# Side-chain replacements in a minibinder against ferritin

An arginine projected from a loop at one edge of the binding site on ferritin, the iron-storage protein, here from Laurasiatheria. Beside that loop lay a helical surface of mixed hydrophobic and charged residues.

Target sequence: MASQAQKPLCEACRVAVNYVASYELNINDVYFTMTCYYDEESDAPVYVPFFQDQAEVKRAHAKQFIKYLKERQSKICLPVTKRPDIEYWGTDLQAIVIALEMEKELHKHLQELKSLASKNSETDLLEFLKKFLVKQKRNIKVFGIPA

Starting 72-residue minibinder: MEEESRKWLEYLKEEMKKDLTRREARAVLVEFKMLARRLEFFIENIPSEELEEMLKAAKEYIKELREWLAEN

Computed backbone of the complex, before any changes:
């Protein structure tokens, strides 16, 4: 197992890890956008500090995925995906709905990456993913309780 | 990364050339802030002269837009 951690990830897993890291940054962008619109406004929604914290969490998770790629001697190639239309963020409810949808999609991507890692016998990657899968499932549960 | 970031920067530069309302200029400002934040993340993890040049340019456009918005 230690020797597997020193080998590059298989191509499929490398691409998927890069994709998940990029998706974490897409969520970070969404949370950052929400804070940018209310940074200097007196009518900021009460959930803005929560989104500020979540932006930092997603950025930190992306860094951990990049660090993992480096540890596995694997190429870092983060795809750039379409970002949300900023003017679409006109209401507090829309912001929360979009955030929940993206968090659910991230969980789906993590589950897909887990399945891919298992299929390709990337045991070290499976161990790395454990914390993120647990945290993401719990995070979605918290978001979904009021709804 | 670099090619996609360059396209994003060029898109925003073209948006600035339009006759923007205050609301539209604020939206472009936020998009420049997002690009700068993403470039900082990339540079922290993969040093690149091109990315650093794009970050410098993005910061200059952010300053320009802030000054315009302060004047109306």
């Amino acid at each position: 197992m230690a020797s597997q951690a020193q080998k590059p990830l298989c191509e499929a897993c490398r691409v998927a890890v890069n994709y998940v890291a990029s998706y974490e940054l897409n969520i970070n962008d969404v949370y950052f956008t929400m804070t940018c619109y209310y940074d200097e406004e007196s009518d900021a929604p009460v959930y803005v500090p929560f989104f500020q914290d979540q932006a930092e969490v997603k950025r930190a998770h992306a860094k951990q995925f990049i660090k993992y790629l480096k540890e596995r001697q694997s190429k870092i190639c983060l795809p750039v995906t379409k970002r949300p239309d900023i003017e679409y963020w006109g209401t507090d409810l829309q912001a929360i709905v979009i955030a929940l949808e993206m968090e659910k999609e991230l969980h789906k991507h993590l589950q897909e990456l887990k399945s891919l890692a298992s299929k390709n016998s990337e045991t070290d990657l499976l161990e790395f993913l454990k914390k993120f899968l647990v945290k993401q499932k719990r995070n979605i549960k918290v978001f979904g309780i009021p709804a | 990364m670099e090619e996609e970031s360059r396209k994003w920067l060029e898109y925003l530069k073209e948006e600035m050339k339009k006759d923007l309302t205050r609301r539209e200029a604020r939206a472009v400002l936020v998009e420049f802030k997002m690009l700068a934040r993403r470039l900082e993340f990339f540079i922290e993890n993969i040093p690149s002269e091109e990315l650093e040049e794009m970050l410098k340019a993005a910061k200059e456009y952010i300053k320009e837009l802030r000054e315009w918005l302060a004047e109306n």

The binder's second helix made most of the interface, while its first helix met the target loop at V80 and at the arginine, R83. All structures and effects on binding were computed with a model, and none was measured.

## M34->A

Replacing M34 in the binder's second helix with alanine raised predicted affinity sharply. The methionine had rested against target D29, F32 and R83, whereas alanine only grazed the surface. Binder W8 gained contact with target P84 and binder Y11 with target R83, although binder R37 lost its hydrogen bond to target N28. Removing bulk may have let the first helix settle against the loop. This candidate became the current lead.

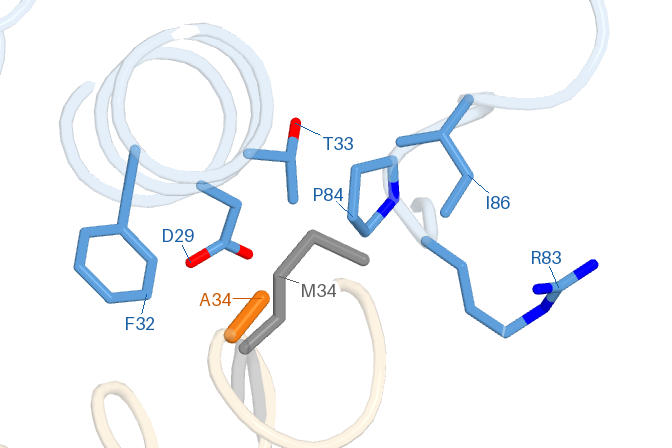
M34->A near target D29, F32, T33 and R83, with the old side chain in gray, the new one in orange and target residues in blue. Dashes in these pictures mark polar contacts in a single prediction; the text follows the consensus of the predictions, so the two can differ.

## Y11->L, V30->F and R38->L

The candidate combining Y11->L, V30->F and R38->L was expected to be a much weaker binder than the current lead. In the lead, Y11 touched target R83, V30 sat against target T33, C36 and Y37, and R38 formed hydrogen bonds to target L25 and N26 and a salt bridge to D29. The candidate could not be placed reliably. Loss of the arginine's polar network or crowding by phenylalanine could have contributed, but neither was isolated.

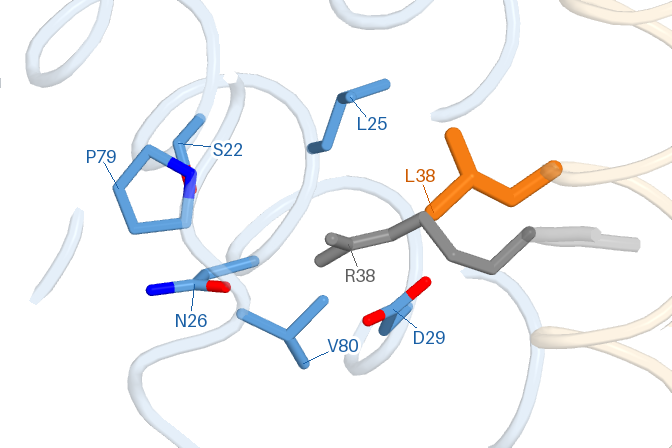
R38->L overlaid on the earlier design's pose, near target L25, N26 and D29.

## E31->I

E31->I, in the second helix, was predicted to be strongly deleterious. The glutamate had formed a salt bridge with target R83, which isoleucine could not supply, and no dependable binding mode emerged. The charge pair probably helped position the binder against the loop.

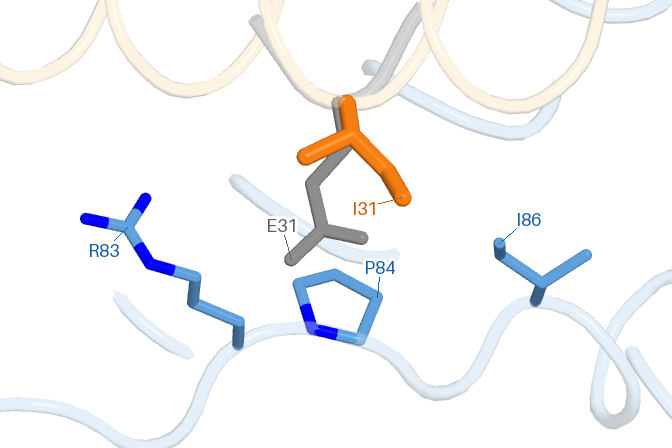
E31->I beside target R83, P84 and I86.

## E31->R

With E31->R, predicted affinity fell steeply. The new arginine paired with target E87 in place of the bridge to R83, and binder E4 and W8 lost contacts around target V80. Even an added salt bridge from binder R26 to target E40 did not compensate, suggesting that the location of a charge pair mattered.

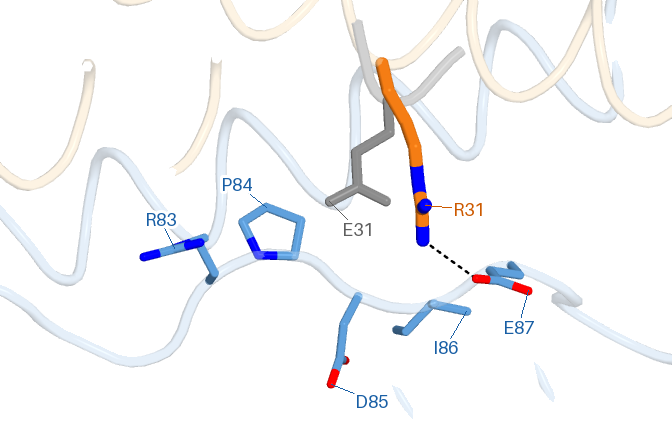
E31->R with target R83, I86 and E87.

## A34->D

The A34->D candidate scored far below the current lead. Aspartate formed a hydrogen bond to target T33 and a salt bridge to R83, but it also sat close to the negatively charged target D29. Binder W8 lost contact with target R83 and P84. Charge repulsion and renewed crowding plausibly outweighed the polar gains.

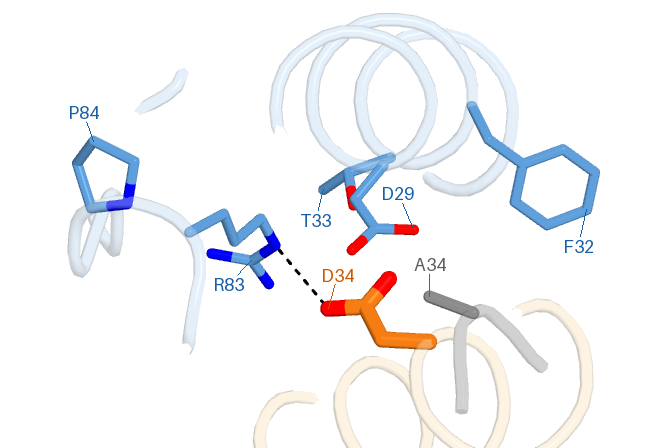
A34->D among target D29, T33 and R83.

## R37->K

R37->K, in the second helix, was predicted to be neutral. Lysine still lay against target F32 and kept a positive charge near target R59. The salt bridge to target E56 disappeared, while binder R26 gained one to target E40. The lost bridge therefore seemed either dispensable or offset, and the current lead kept its arginine.

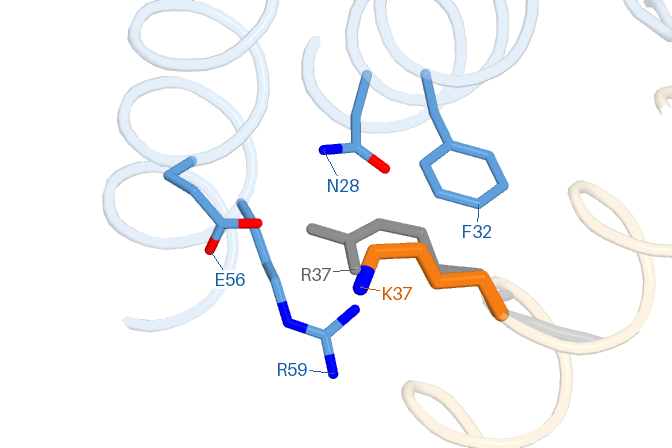
R37->K near target F32, E56 and R59.

## Y11->F, A27->V and E31->D

Together, Y11->F, A27->V and E31->D gave a candidate predicted to bind more weakly. Neither F11 nor D31 held a steady contact with the target, so both positions let go of R83, and binder position 27 shifted from target I86 to E87. Aspartate may have been too short to preserve the salt bridge, although its effect could not be separated from the others.

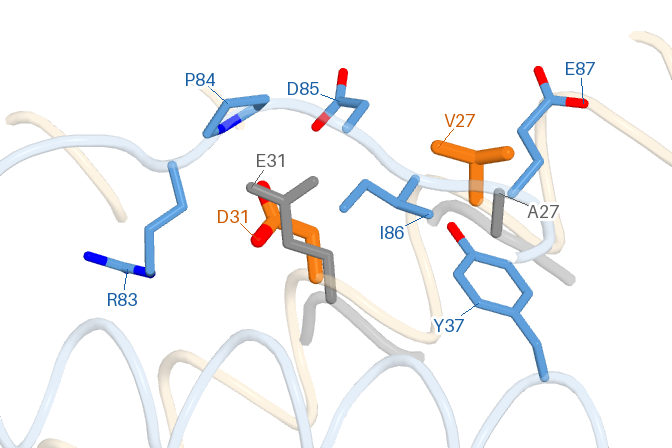
E31->D and A27->V near target R83, I86 and E87.

## E4->D, R37->Q and E44->Q

The candidate carrying E4->D, R37->Q and E44->Q was predicted to bind more tightly than the current lead. In the first helix, D4 kept the hydrogen bond to the backbone of target V80. Binder Q37 stayed against target F32 and, giving up the bridge to E56, formed a hydrogen bond to R59 where like charges had faced each other. Binder Q44 lost the glutamate's salt bridges to target R59 and K63, while binder R38 gained contact with target V80.

Relief of repulsion was one plausible explanation, but no single replacement could be credited. All three joined A34 in the new current lead.

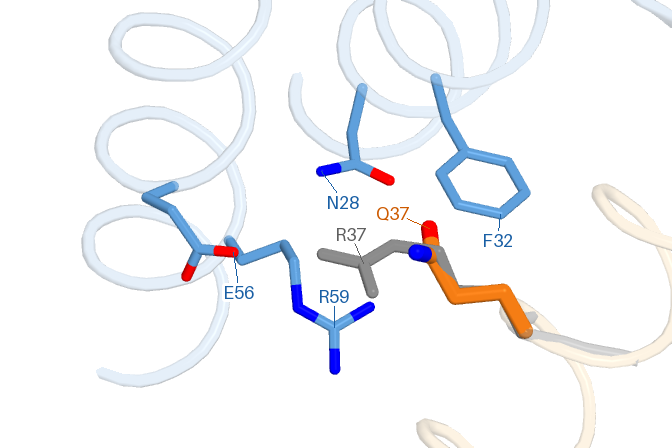
R37->Q with target N28, F32, E56 and R59.

## Y11->W, V30->I and E31->I

Predicted affinity dropped sharply with Y11->W, V30->I and E31->I, and the model found no convincing complex. In the current lead, Y11 formed a hydrogen bond and E31 a salt bridge to target R83, while V30 fitted among target T33, C36, Y37 and I86. Given its earlier result alone, E31->I may have been sufficient to cause the drop.

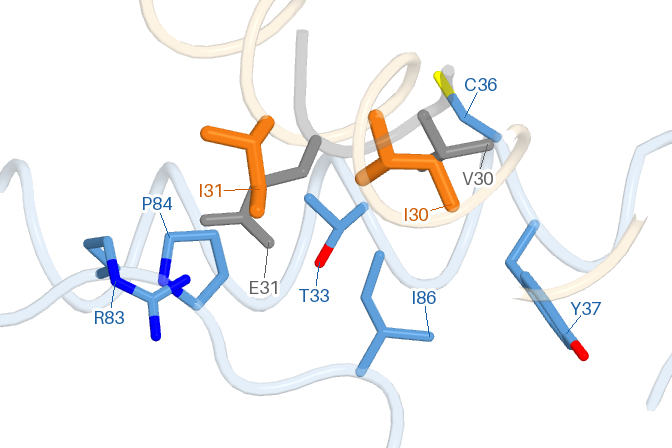
V30->I and E31->I overlaid on the earlier design's pose, near target T33, Y37, R83 and I86.

## Y11->W

On its own, Y11->W in the first helix scored below the current lead. Tryptophan lay against target I86 instead of R83, and the tyrosine's hydrogen bond was gone. Binder E15 also reached I86, but binder W8 and R38 lost contact with target P84 and V80, respectively. The hydroxyl-bearing ring appeared to suit the target arginine better than a larger aromatic group.

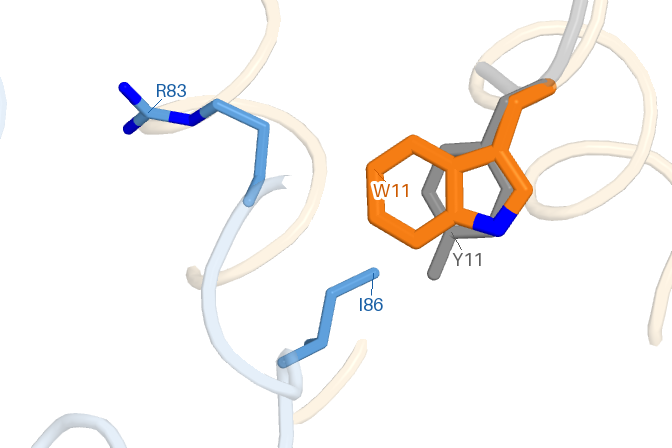
Y11->W beside target R83 and I86.

## E31->I with D4, Q37 and Q44

Repeated on the current lead, E31->I was expected to give a much weaker binder. Glutamate had bridged to target R83 and touched P84, and without it the binding mode was again uncertain. The same result in both backgrounds supported a need for this charge pair.

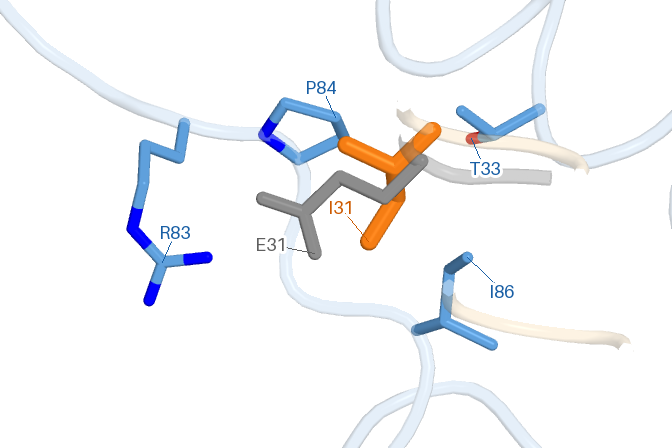
E31->I overlaid on the earlier design's pose, near target T33, R83 and P84.

## Y11->I, R38->N and F41->Y

The combination of Y11->I, R38->N and F41->Y was predicted to be highly deleterious, with no reliable placement on the target. Isoleucine lacked the hydroxyl that could bond to target R83, and asparagine lacked the charge that paired with target D29. Tyrosine added a polar group where binder F41 had nestled among target L25, R59, A62, K63 and I66. Any of these could have contributed.

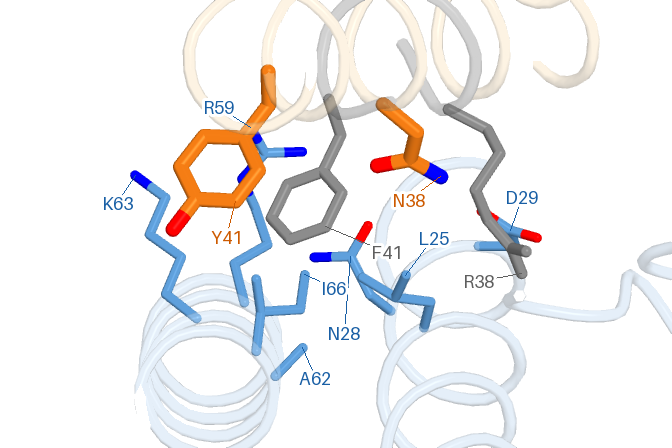
R38->N and F41->Y overlaid on the earlier design's pose, near target L25, D29, A62 and I66.

## M1->L

At the binder's N terminus, M1->L caused a large fall in predicted affinity. Methionine had lain against target L78, whereas leucine only brushed C77 and L78, and binder R38 lost contact with target V80. The branched side chain may have had less reach, but these modest changes did not explain the size of the effect.

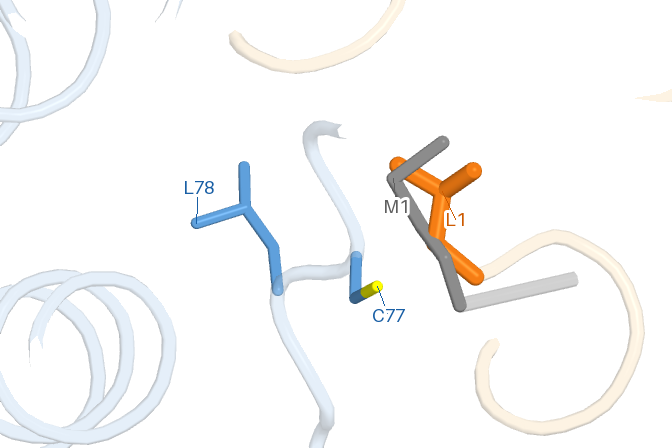
M1->L next to target C77 and L78.

## Q37->E

The Q37->E candidate was predicted to bind more weakly. Glutamate stayed against target F32 and turned the hydrogen bond to R59 into a salt bridge, so the contacts did not account for the decline. One possibility was that stripping water from a carboxylate cost more than the bridge returned.

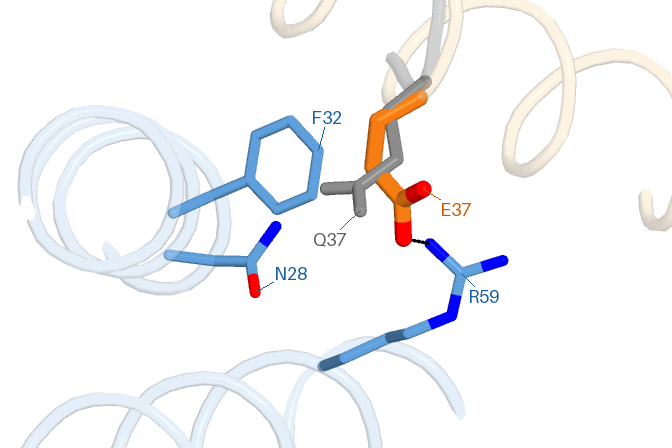
Q37->E with target N28, F32 and R59.

## D4->M

D4->M scored far below the current lead. Methionine still touched target V80 but lost the hydrogen bond to its backbone. Binder M1 also parted from target L78, and binder W8 from target R83 and P84. Aspartate and glutamate had both made that bond, suggesting that an acidic side chain here tethered the first helix to the loop.

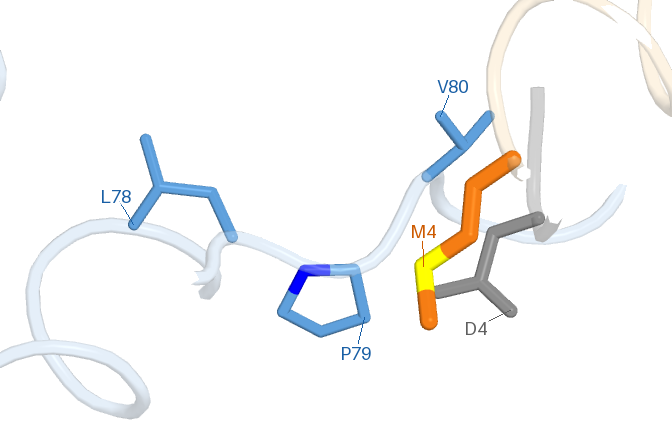
D4->M along target L78, P79 and V80.

## D4->F, W8->Y and Q37->M

A much weaker binder was expected from D4->F, W8->Y and Q37->M. Binder F4 and M37 kept contact with target V80 and F32, respectively, but made no hydrogen bonds. Binder Y8 scarcely reached target R83, where tryptophan had spanned V80, R83 and P84. Binder Y11 and R38 also lost contacts, and gains at binder F42 and Q44 did not compensate. A looser hold on the loop was a likely factor, though no replacement was isolated.

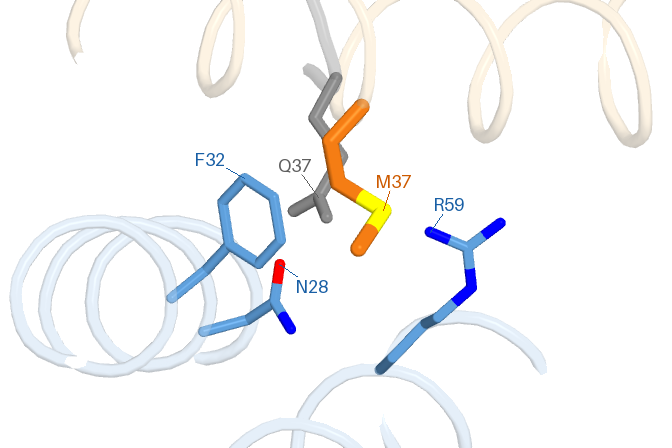
Q37->M near target N28, F32 and R59.

## Y11->A, R23->G and Q37->D

With Y11->A, R23->G and Q37->D, predicted affinity fell greatly and no trustworthy pose remained. Alanine removed the ring that met target R83, and aspartate put a charge beside target F32, where glutamate had been unfavorable. Binder R23 had only skimmed target Y37, but glycine could have destabilized the second helix. These effects could not be separated.

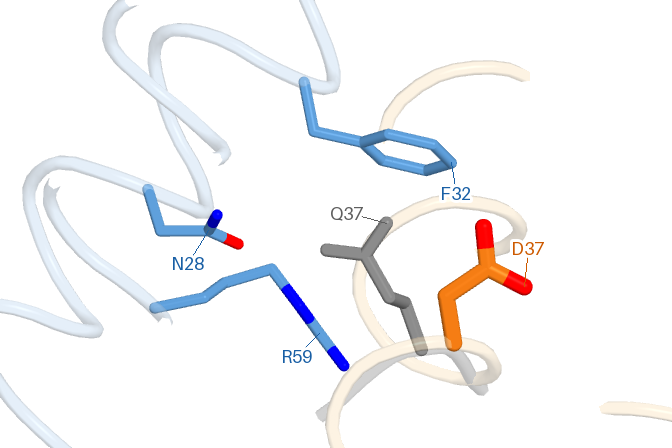
Q37->D overlaid on the earlier design's pose, near target N28, F32 and R59.

## D4->L, A34->Q and F41->L

The candidate with D4->L, A34->Q and F41->L was predicted to bind far more weakly. Binder L4 lost the bond to the backbone of target V80, and binder L41 no longer reached target R59 or A62. Binder Q34 gained hydrogen bonds to target D29, T33 and R83, yet binder W8 lost contact with R83 and P84, as it had with A34->D and with D4->M. Crowding, a lost tether and reduced hydrophobic coverage were all possible causes.

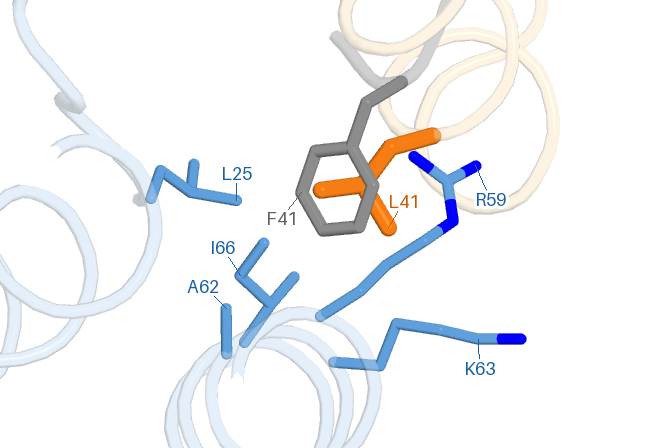
F41->L among target L25, R59, A62, K63 and I66.

## The design with E4->D, M34->A, R37->Q and E44->Q

The best design overall carried these four replacements. It had a confidently modelled interface and was predicted to bind far more tightly than the starting design.

Final sequence: MEEDSRKWLEYLKEEMKKDLTRREARAVLVEFKALAQRLEFFIQNIPSEELEEMLKAAKEYIKELREWLAEN

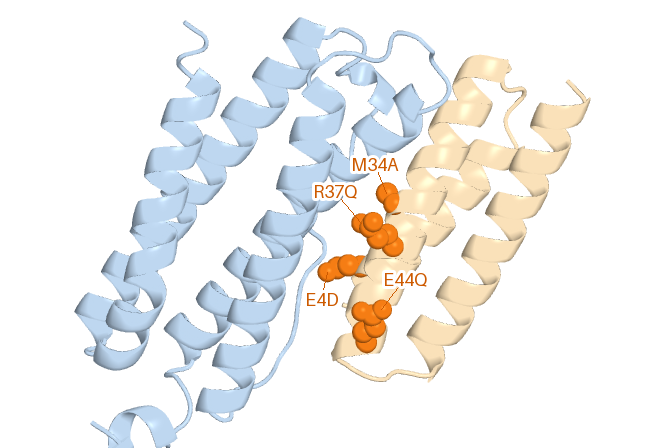
The whole final complex, with the target in pale blue, the binder in pale orange and the side chains that differ from the start as orange spheres.

The predictions favored a binder that held the target loop from L78 to I86 closely. Around target R83, they preferred glutamate at binder position 31 for the salt bridge, tyrosine at 11 for packing and hydrogen bonding, and a small alanine at 34. Along the same loop, they favored an acidic residue at binder position 4 to bond with the target V80 backbone, and methionine at position 1. Between target F32 and R59, neutral glutamine at binder position 37 was preferred to glutamate.

Binder W8, V30, R38 and F41 also carried the modelled interface, supplying a broad ring on the loop, a compact hydrophobic group near target Y37, a positive partner for target D29 and an aromatic group between target L25 and I66. They were replaced only in combinations, so the evidence for each was less direct. The predictions argued against hydrophobic replacements at binder positions 4 and 31, charge reversal at 31, and added bulk or negative charge at 34, even when a replacement created new hydrogen bonds or salt bridges.